User: A phenylalanine sits in a loop of my target, a YdhG-like domain-containing protein from Cytophagales, and a nanobody is designed against that loop.

Target sequence: MKATPNQKSDHVTSLLADNLEKSLYIKAEEIRQWLLDTPGISEAVKYKIPFYDFHGPLIYFNPQKDHLIIGFTKGTRIEDPFGLLIGDQKQIRHFMLDDIVDFRETLPFYIDEAIRINKILKK

Starting nanobody: DVQLQESGGGLVQAGGSLRLSCAASGSISSATAVGWWRQAPGKEREFVARIGSSGDTRLADSVKGRFTISIDSAENTLALQMNRLKPEDTAVYYCFAVKKKLYWGQGTQVTVSS

Structure prediction before any mutation:
């Protein structure tokens, strides 16, 4: 299935609805809308999880039993001003979405930085 | 809930130094991160420095080599040592802590005159 910019994928919707408990699904849909508000961004299911592309790989959602992982494909390039990115991979870092951290006050910064980095690397 | 209160701001000449302090009502040594952001008039808040739970520090490029961030666990305070201050450092400086929530202080004004 070809990805259409700024269009919601029914496959992504079903995957999130089927794999996340209700409160996490609501948060995931809010974050999904933030991403889709970016002109030129696209979403598709790859490796059985939602991926977002904007001038190359940007972000993915990895739903887990009791939490949602937001993967930043170029996470090592983000300054991480709140100390909320975890992992020891070469480029990827993770943001753990859960009820105890104010994601609405923090996650948009990380998303904006990821977008900025992909714009720069596009050249 | 954690309450944060900044102190140590003021007027200083370019090239001078100031030390900001942030007192916390709860233990900051158990926080995921503690640090500083600043906001100059008419601009967005910008990151300055933070310490993570493992003691790792990060500073914005614009302040590296001039600012130092530290925690005094005995006093439960966060400090920002600011050396070789420039007029561009003029801003309200906000302390923050991340635990179960993101907490902000009320801010302290730093003014650097040329």
């Amino acid at each position: 299935m070809k990805a259409t910019p700024n269009q919601k994928s029914d496959h992504v919707t079903s995957l999130l609805a089927d794999n996340l408990e209700k409160s996490l699904y609501i948060k995931a849909e809010e974050i999904r809308q933030w991403l889709l508000d970016t002109p030129g961004i696209s979403e598709a299911v790859k490796y059985k999880i939602p991926f977002y592309d904007f001038h190359g790989p940007l972000i993915y959602f990895n739903p887990q039993k009791d939490h949602l992982i937001i993967g930043f494909t170029k996470g090592t390039r983000i300054e991480d001003p709140f100390g909320l990115l975890i992992g020891d991979q070469k480029q990827i870092r993770h943001f753990m979405l859960d009820d105890i951290v104010d994601f609405r006050e923090t996650l948009p910064f990380y998303i904006d930085e990821a977008i900025r980095i992909n714009k720069i690397l596009k050249k | 809930d954690v309450q944060l209160q900044e102190s140590g701001g003021g007027l200083v000449q370019a090239g001078g130094s100031l030390r900001l302090s942030c007192a916390a009502s709860g233990s900051i040594s158990s926080a995921t991160a503690v640090g500083w952001w600043r906001q100059a008039p008419g601009k967005e808040r910008e990151f300055v420095a933070r310490i993570g739970s493992s003691g790792d520090t990060r500073l914005a490029d614009s302040v590296k080599g001039r600012f130092t961030i530290s925690i005094d666990s005995a006093e439960n305070t966060l400090a920002l040592q600011m050396n070789r201050l420039k007029p561009e450092d003029t801003a309200v400086y906000y302390c923050f802590a991340v635990k179960k929530k993101l907490y902000w202080g009320q801010g302290t004004q730093v003014t650097v005159s040329s």

How do they meet?

Advisor: Every structure and outcome here comes from a model's prediction, and none from an experiment. Numbering is sequential along each chain, with no antibody scheme.

The phenylalanine is the target's F82, surrounded by the nanobody's W37 and W104 from the framework and F96, V98 and L102 from CDR3. The nanobody's W37, F47 and R50 cover target P81, and R50 forms a salt bridge with target D80. The nanobody's K100 lies along a second stretch, at target I100 and V101. This design is the baseline until a variant beats it.

User: What is the predicted net effect on binding of L102→F?

Advisor: A large net loss. The nanobody's L102 rests against target F82 and E105, and with phenylalanine there the model finds no reliable binding arrangement. Both side chains are hydrophobic, so the likely difficulty is fitting a larger, rigid ring into leucine's space.

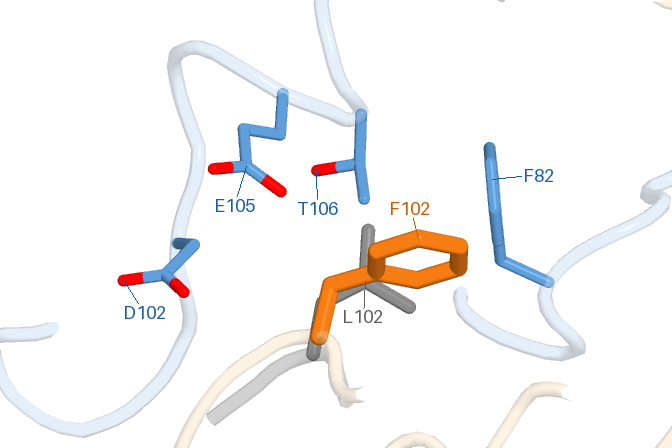
L102→F is overlaid on the baseline pose near target F82 and E105, with the old side chain gray, the new one orange and target residues blue. Dashes in these pictures mark polar contacts in a single prediction; the discussion ignores those that don't recur across predictions.

User: Assume K101→I + L102→T are introduced. Is binding predicted to drop?

Advisor: Yes, steeply. In CDR3, K101 only grazes target I100 and D102, while L102 makes fuller contact with target F82 and E105. The variant has no dependable placement. Shorter, more polar threonine may cover F82 poorly, but this pair cannot separate the two replacements.

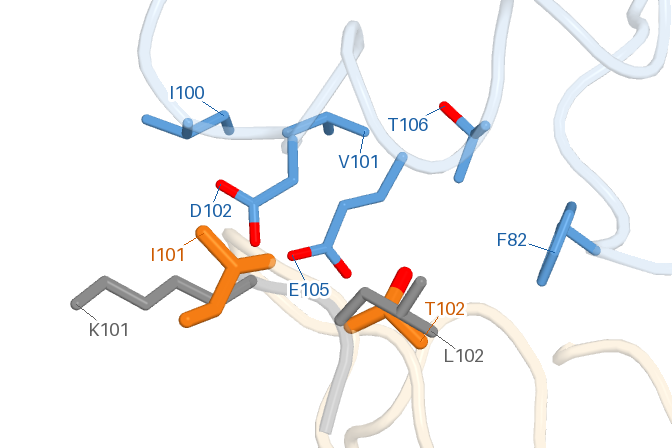
K101→I + L102→T is overlaid on the baseline pose near target F82, I100, D102 and E105.

User: L102→H: keep or toss, going by predicted binding?

Advisor: Toss; predicted binding is far worse, and the complex becomes uncertain. Histidine could in principle hydrogen-bond to target E105, but its flat, polar ring is probably a poor substitute for leucine against target F82.

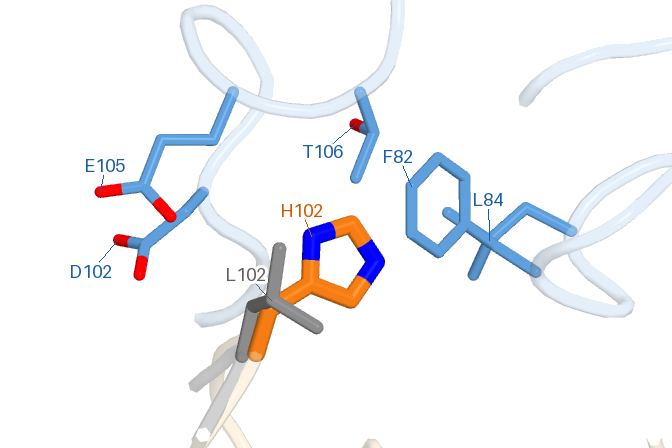
L102→H is overlaid on the baseline pose beside target F82 and E105.

User: Might R50→Y + K99→F be expected to bind more poorly?

Advisor: Yes, much poorer binding is expected. R50, in CDR2, pairs its charge with target D80, hydrogen-bonds to that residue's backbone and lies against target P81 and G83. K99, in CDR3, just brushes target V101. The variant cannot be placed with confidence. Tyrosine cannot form the salt bridge, which is a plausible cause, though K99→F may contribute.

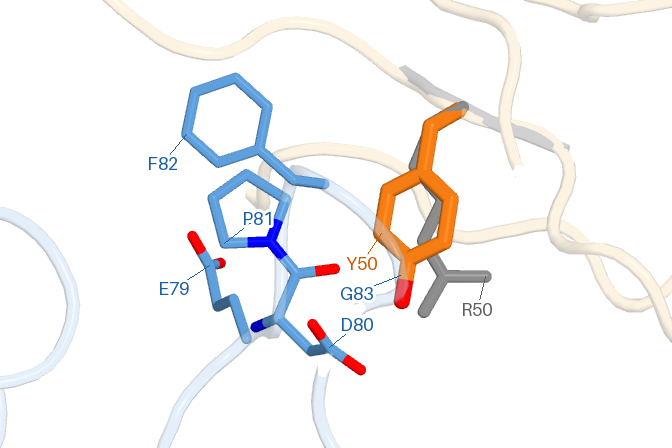
R50→Y is overlaid on the baseline pose near target D80, P81 and G83.

User: Does L102→T alone make the nanobody stickier in the model?

Advisor: No, it is predicted to be far less sticky, again without a settled pose. So threonine does the damage even without K101→I. Since larger and smaller replacements both fare badly, the space by target F82 and E105 seems to suit leucine's particular length and nonpolar shape.

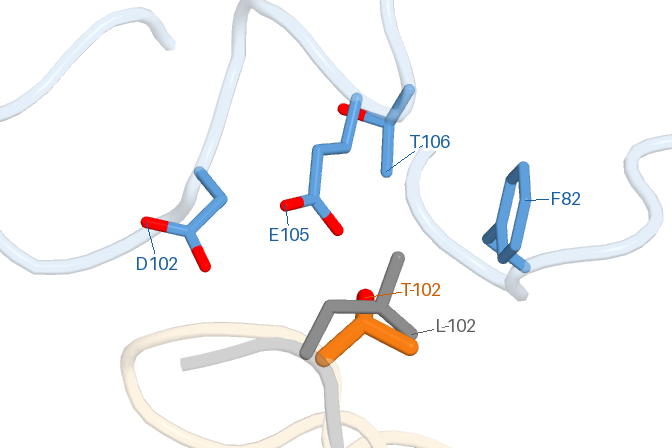
L102→T is overlaid on the baseline pose near target F82, E105 and T106.

User: What net effect is computed for R58→Y + F96→D?

Advisor: A large net loss in predicted binding. R58, in CDR2, lightly touches target E79, and the nanobody's F96 presses against target F82. No trustworthy complex emerges. Aspartate would put a negative charge in a hydrophobic cluster, which is usually costly, while tyrosine removes a positive charge near an acidic residue. Either could matter.

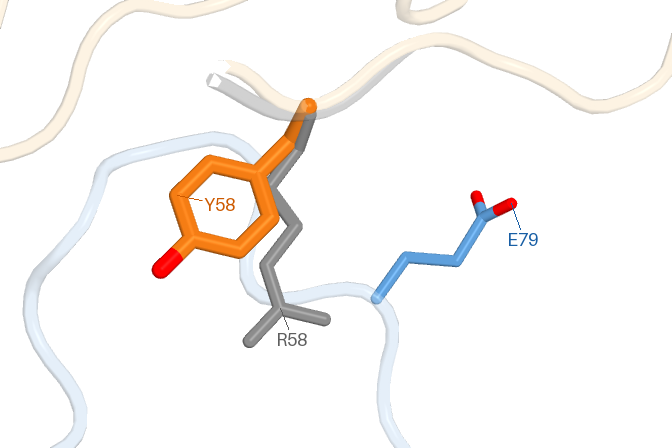
R58→Y is overlaid on the baseline pose beside target E79.

User: Suppose F96→W + V98→Y go in. Is binding predicted to fall?

Advisor: Yes, sharply. Both original CDR3 side chains touch target F82, and the variant has no convincing docked position. Aromatic rings often pack well together, but enlarging two neighbors at once may leave F82 too little room.

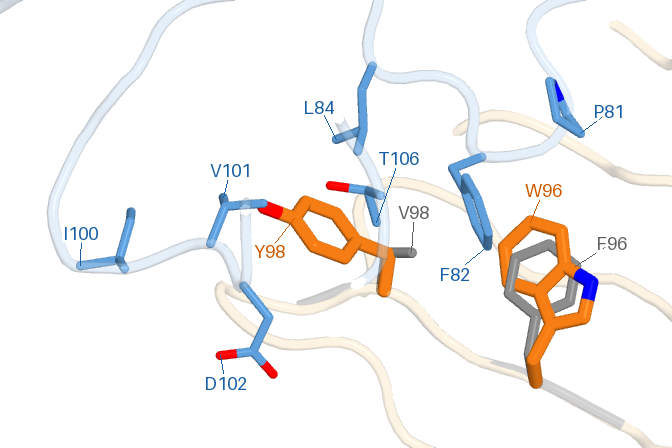
F96→W + V98→Y is overlaid on the baseline pose around target P81, F82 and L84.

User: Going by predicted binding, do we keep or toss G52→I?

Advisor: Keep; binding is predicted to improve, and this becomes the baseline. G52, in CDR2, has no consistent contact with the target, whereas isoleucine just reaches target G83. A glycine on the target leaves room for an approaching side chain, so isoleucine may fill a gap. It could also stiffen CDR2; such a light contact does not fully explain the gain.

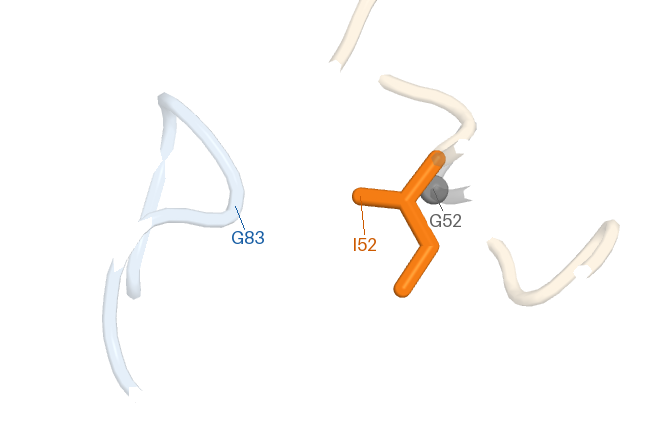
G52→I is shown beside target G83.

User: With I52 in place, might L102→F be expected to bind more poorly?

Advisor: Yes, far weaker binding is expected. The nanobody's L102 now touches target T106 as well as F82 and E105, and phenylalanine again leaves the pose unresolved. The change in CDR2 apparently does nothing to accommodate a ring here.

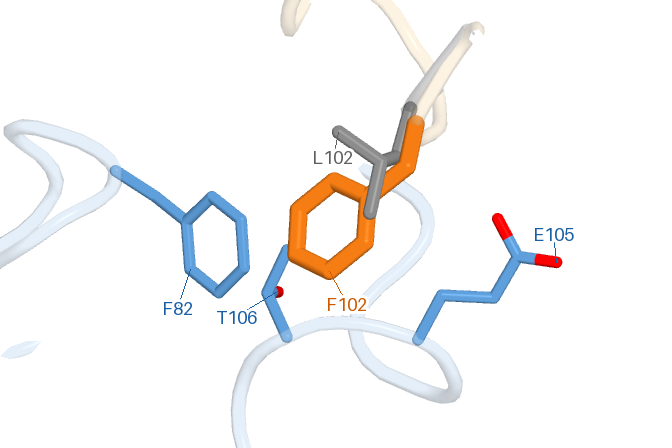
L102→F is overlaid on the baseline pose near target F82, E105 and T106.

User: Is A33→S + F96→M predicted to make it stickier?

Advisor: Yes, the prediction is stickier, and both replacements join the baseline. A33, in CDR1, only skims target F82 and G83, whereas serine hydrogen-bonds to the backbone of F82. At position 96, methionine keeps phenylalanine's contact with target F82. A small hydroxyl suits an exposed backbone, and flexible methionine may mold around the ring, but the two arrive together and neither can take the credit alone.

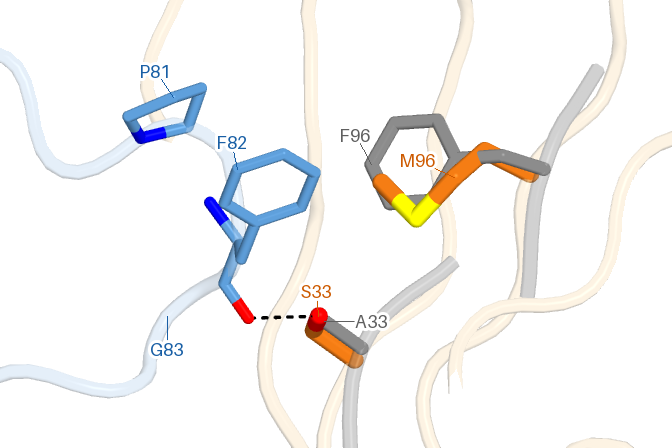
A33→S + F96→M is shown with target P81, F82 and G83.

User: What is the predicted net effect of altering that baseline with S33→F?

Advisor: A large net loss in binding, with no clear pose. Phenylalanine lacks the hydroxyl with which the nanobody's S33 can bond to the backbone of target F82. Alanine lacks it too and still docks, so the ring's bulk is the likelier problem.

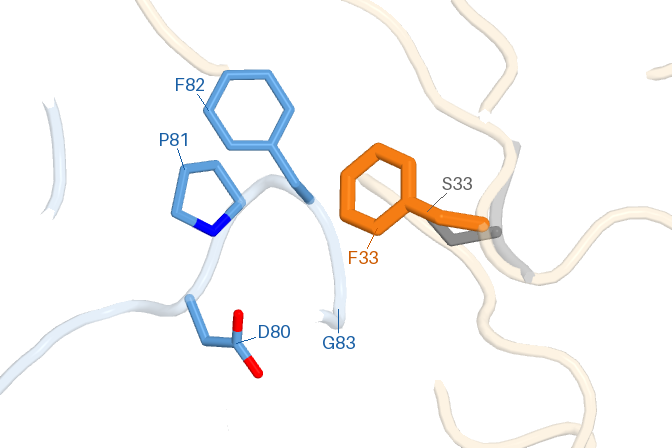
S33→F is overlaid on the baseline pose near target P81, F82 and G83.

User: Assume S33→G + R58→H are introduced. Is binding predicted to drop?

Advisor: Yes, by a lot. In this baseline, the nanobody's S33 and R58 hydrogen-bond to the backbones of target F82 and E79, respectively. The variant's placement is unreliable. Glycine has no side chain to offer and histidine has less reach than arginine, so both bonds may be at risk, though their shares in the result are unknown.

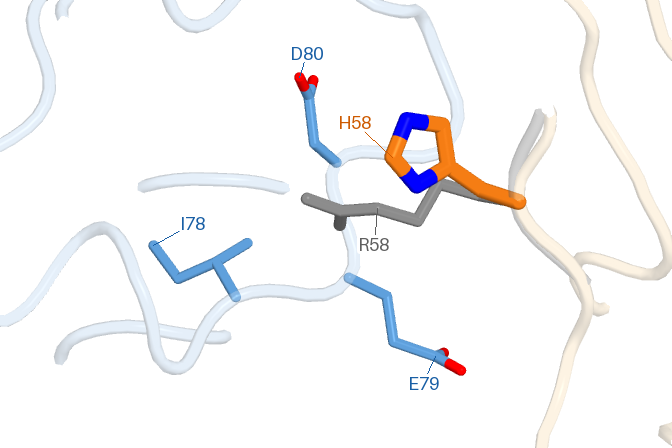
R58→H is overlaid on the baseline pose near target I78, E79 and D80.

User: S33→M + K100→R: keep or toss, by the predictions?

Advisor: Toss; modelled binding worsens greatly, and no firm pose remains. The nanobody's K100 now makes a backbone-to-backbone hydrogen bond with target D102, which arginine could in principle keep along with the charge. That points suspicion at methionine, a long side chain where S33 sits close to the backbone of target F82, though neither replacement is isolated.

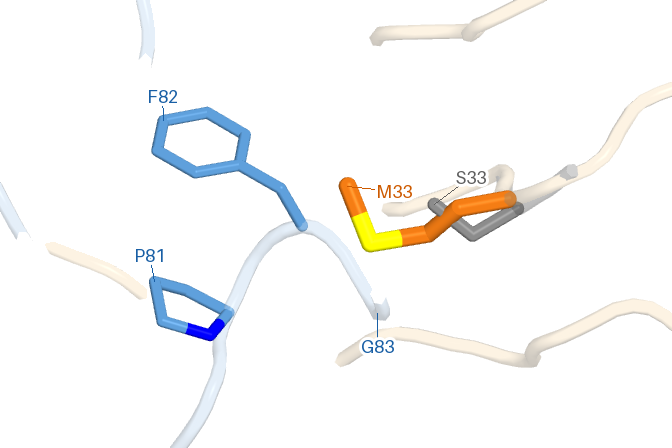
S33→M is overlaid on the baseline pose near target P81, F82 and G83.

User: Might R50→N + V98→N be expected to bind the target more poorly?

Advisor: Yes, much more poorly, although this variant does have a modelled pose. The nanobody's N50 hydrogen-bonds to the backbones of target D80 and P81 but loses arginine's salt bridge to D80 and its packing against P81. V98 touches target F82 and L84, whereas N98 keeps only L84.

Elsewhere, the nanobody's R58 gives up its bond to the backbone of target E79 to lie against D80 and form a salt bridge there, and its L102 loses contact with target E105. The new polar contacts apparently cannot make up for what is lost, including nonpolar cover around F82.

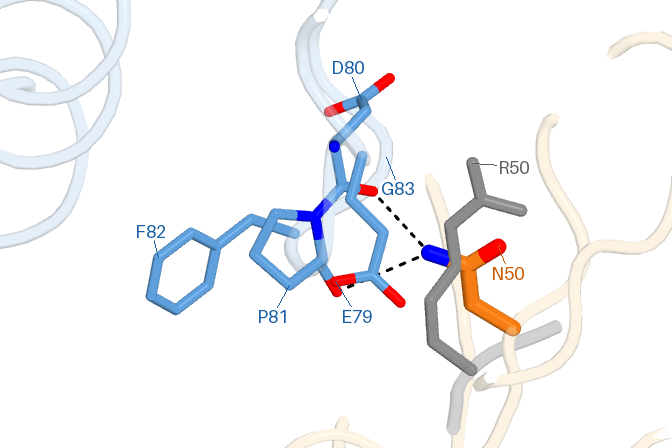
R50→N is shown with target E79, D80, P81 and F82.

User: With S33 and M96 present, is L102→F predicted to make the nanobody stickier?

Advisor: No, far less sticky in the model. Leucine still meets target F82 and E105, and phenylalanine still yields no credible complex. A more flexible side chain at the nanobody's position 96 does not seem to free space for it.

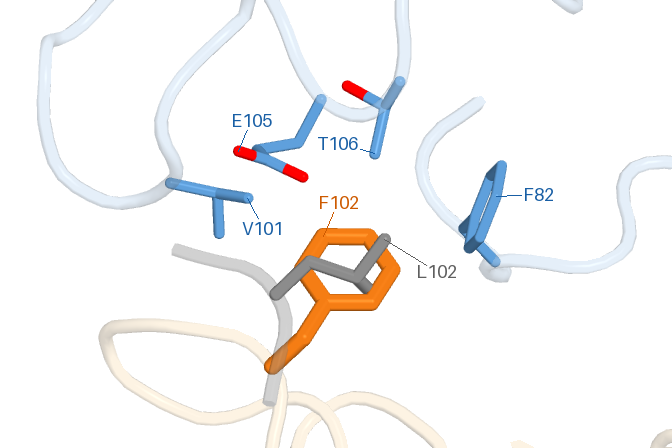
L102→F is shown near target F82, V101, E105 and T106.

User: What net effect on binding is expected from L59→F + V98→P?

Advisor: A large predicted loss. L59, in CDR2, makes marginal contact with target E79, while the nanobody's V98 nestles against target F82 and L84. The model cannot settle on a complex. Proline removes a backbone NH and restricts the chain, so it may distort CDR3, though the added bulk at 59 cannot be ruled out.

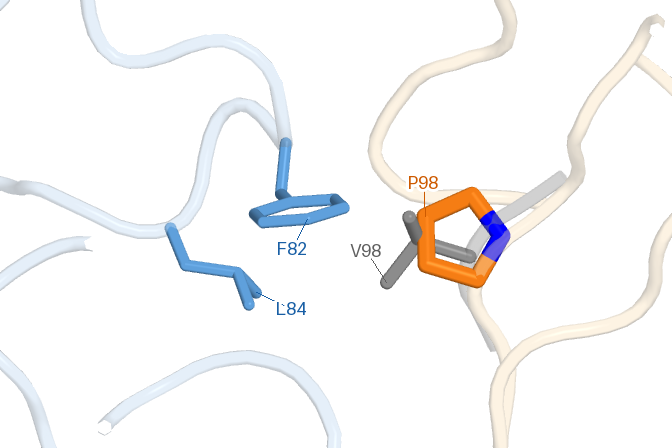
V98→P is overlaid on the baseline pose beside target F82 and L84.

User: Suppose S33→R is introduced. Does predicted binding drop?

Advisor: Yes, heavily. The nanobody's S33 bonds to the backbone of target F82, and with arginine no pose is well supported. Arginine can donate hydrogen bonds and this site is acidic, but it is probably much too long for a spot that accepts alanine and serine.

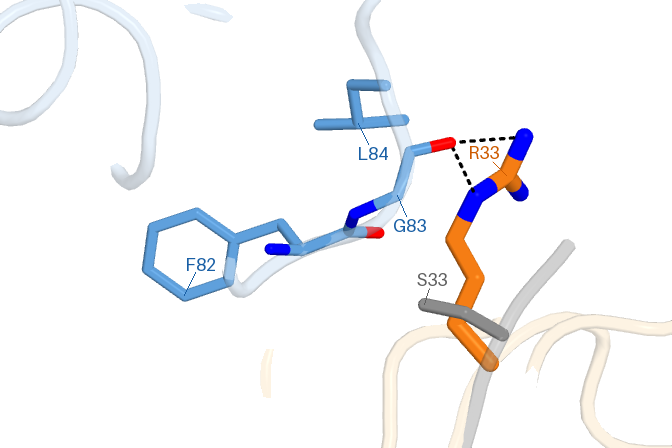
S33→R is shown near target F82, G83 and L84.

User: T32→I + K100→T: keep or toss, as far as predicted binding goes?

Advisor: Keep; predicted binding improves, and both enter the baseline. T32, in CDR1, only brushes target G83 and L84, while isoleucine packs against target L84 and V101, a natural match of nonpolar side chains. The nanobody's T100 retains lysine's backbone-to-backbone bond with target D102, which needs no particular side chain. The added packing is a plausible source of the gain, but the pair does not isolate it.

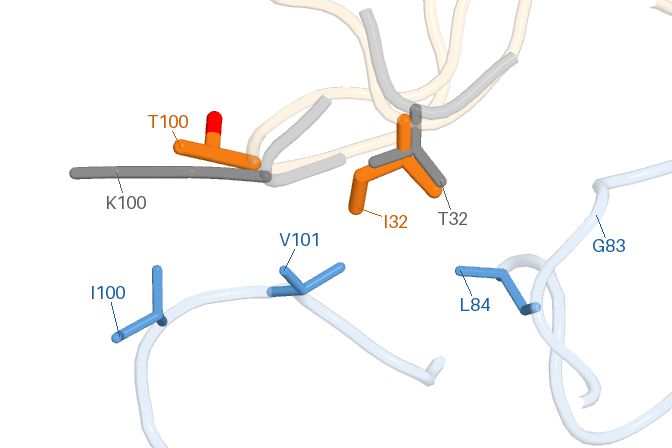
T32→I + K100→T is shown with target G83, L84, I100 and V101.

User: Next to I32, might S33→F be expected to bind more poorly?

Advisor: Yes, far poorer binding is expected. The nanobody's S33 still bonds to the backbone of target F82, and phenylalanine again leaves the docking in doubt. A larger hydrophobic side chain fits at 32, yet its neighbor seems to have no such room.

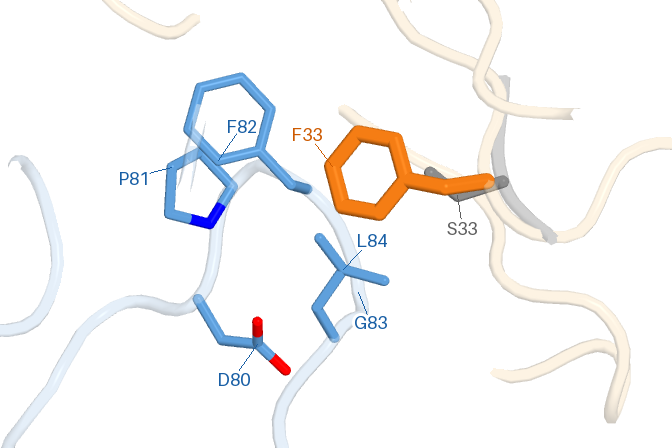
S33→F is overlaid on the baseline pose near target P81, F82, G83 and L84.

User: Which design comes out best overall?

Advisor: The one carrying T32→I + A33→S + G52→I + F96→M + K100→T. It is predicted to bind far better than the starting nanobody, with a confidently modelled interface.

Final sequence: DVQLQESGGGLVQAGGSLRLSCAASGSISSAISVGWWRQAPGKEREFVARIISSGDTRLADSVKGRFTISIDSAENTLALQMNRLKPEDTAVYYCMAVKTKLYWGQGTQVTVSS

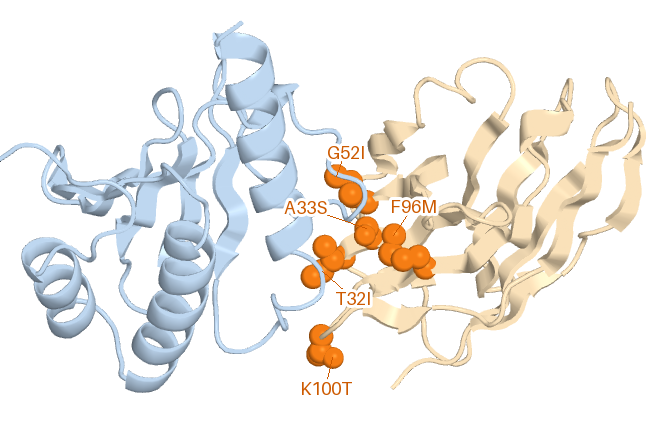
The whole final complex has the target in pale blue, the nanobody in pale orange and the side chains that differ from the start as orange spheres.

User: So what does this target want from a binder?

Advisor: The predictions favor a close-fitting, nonpolar enclosure for target F82, supplied by the nanobody's W37, M96, V98 and L102, with W37 and F47 covering target P81. They favor arginine at 50 to pair with target D80, and a small residue at 33, where serine bonds to the backbone of F82. Around the rim, the best design places I32 against target L84 and V101 and I52 against target G83, while the backbone of its T100 bonds to target D102.

The clearest things to avoid are phenylalanine, histidine or threonine at the nanobody's position 102, and phenylalanine or arginine at 33. Replacing R50 or R58, putting aspartate at 96, enlarging 96 and 98 together, or putting asparagine or proline at 98 also fares badly, though only in paired replacements. Overall, the predictions favor keeping the fit around F82 snug and adding hydrophobic contact at its edges.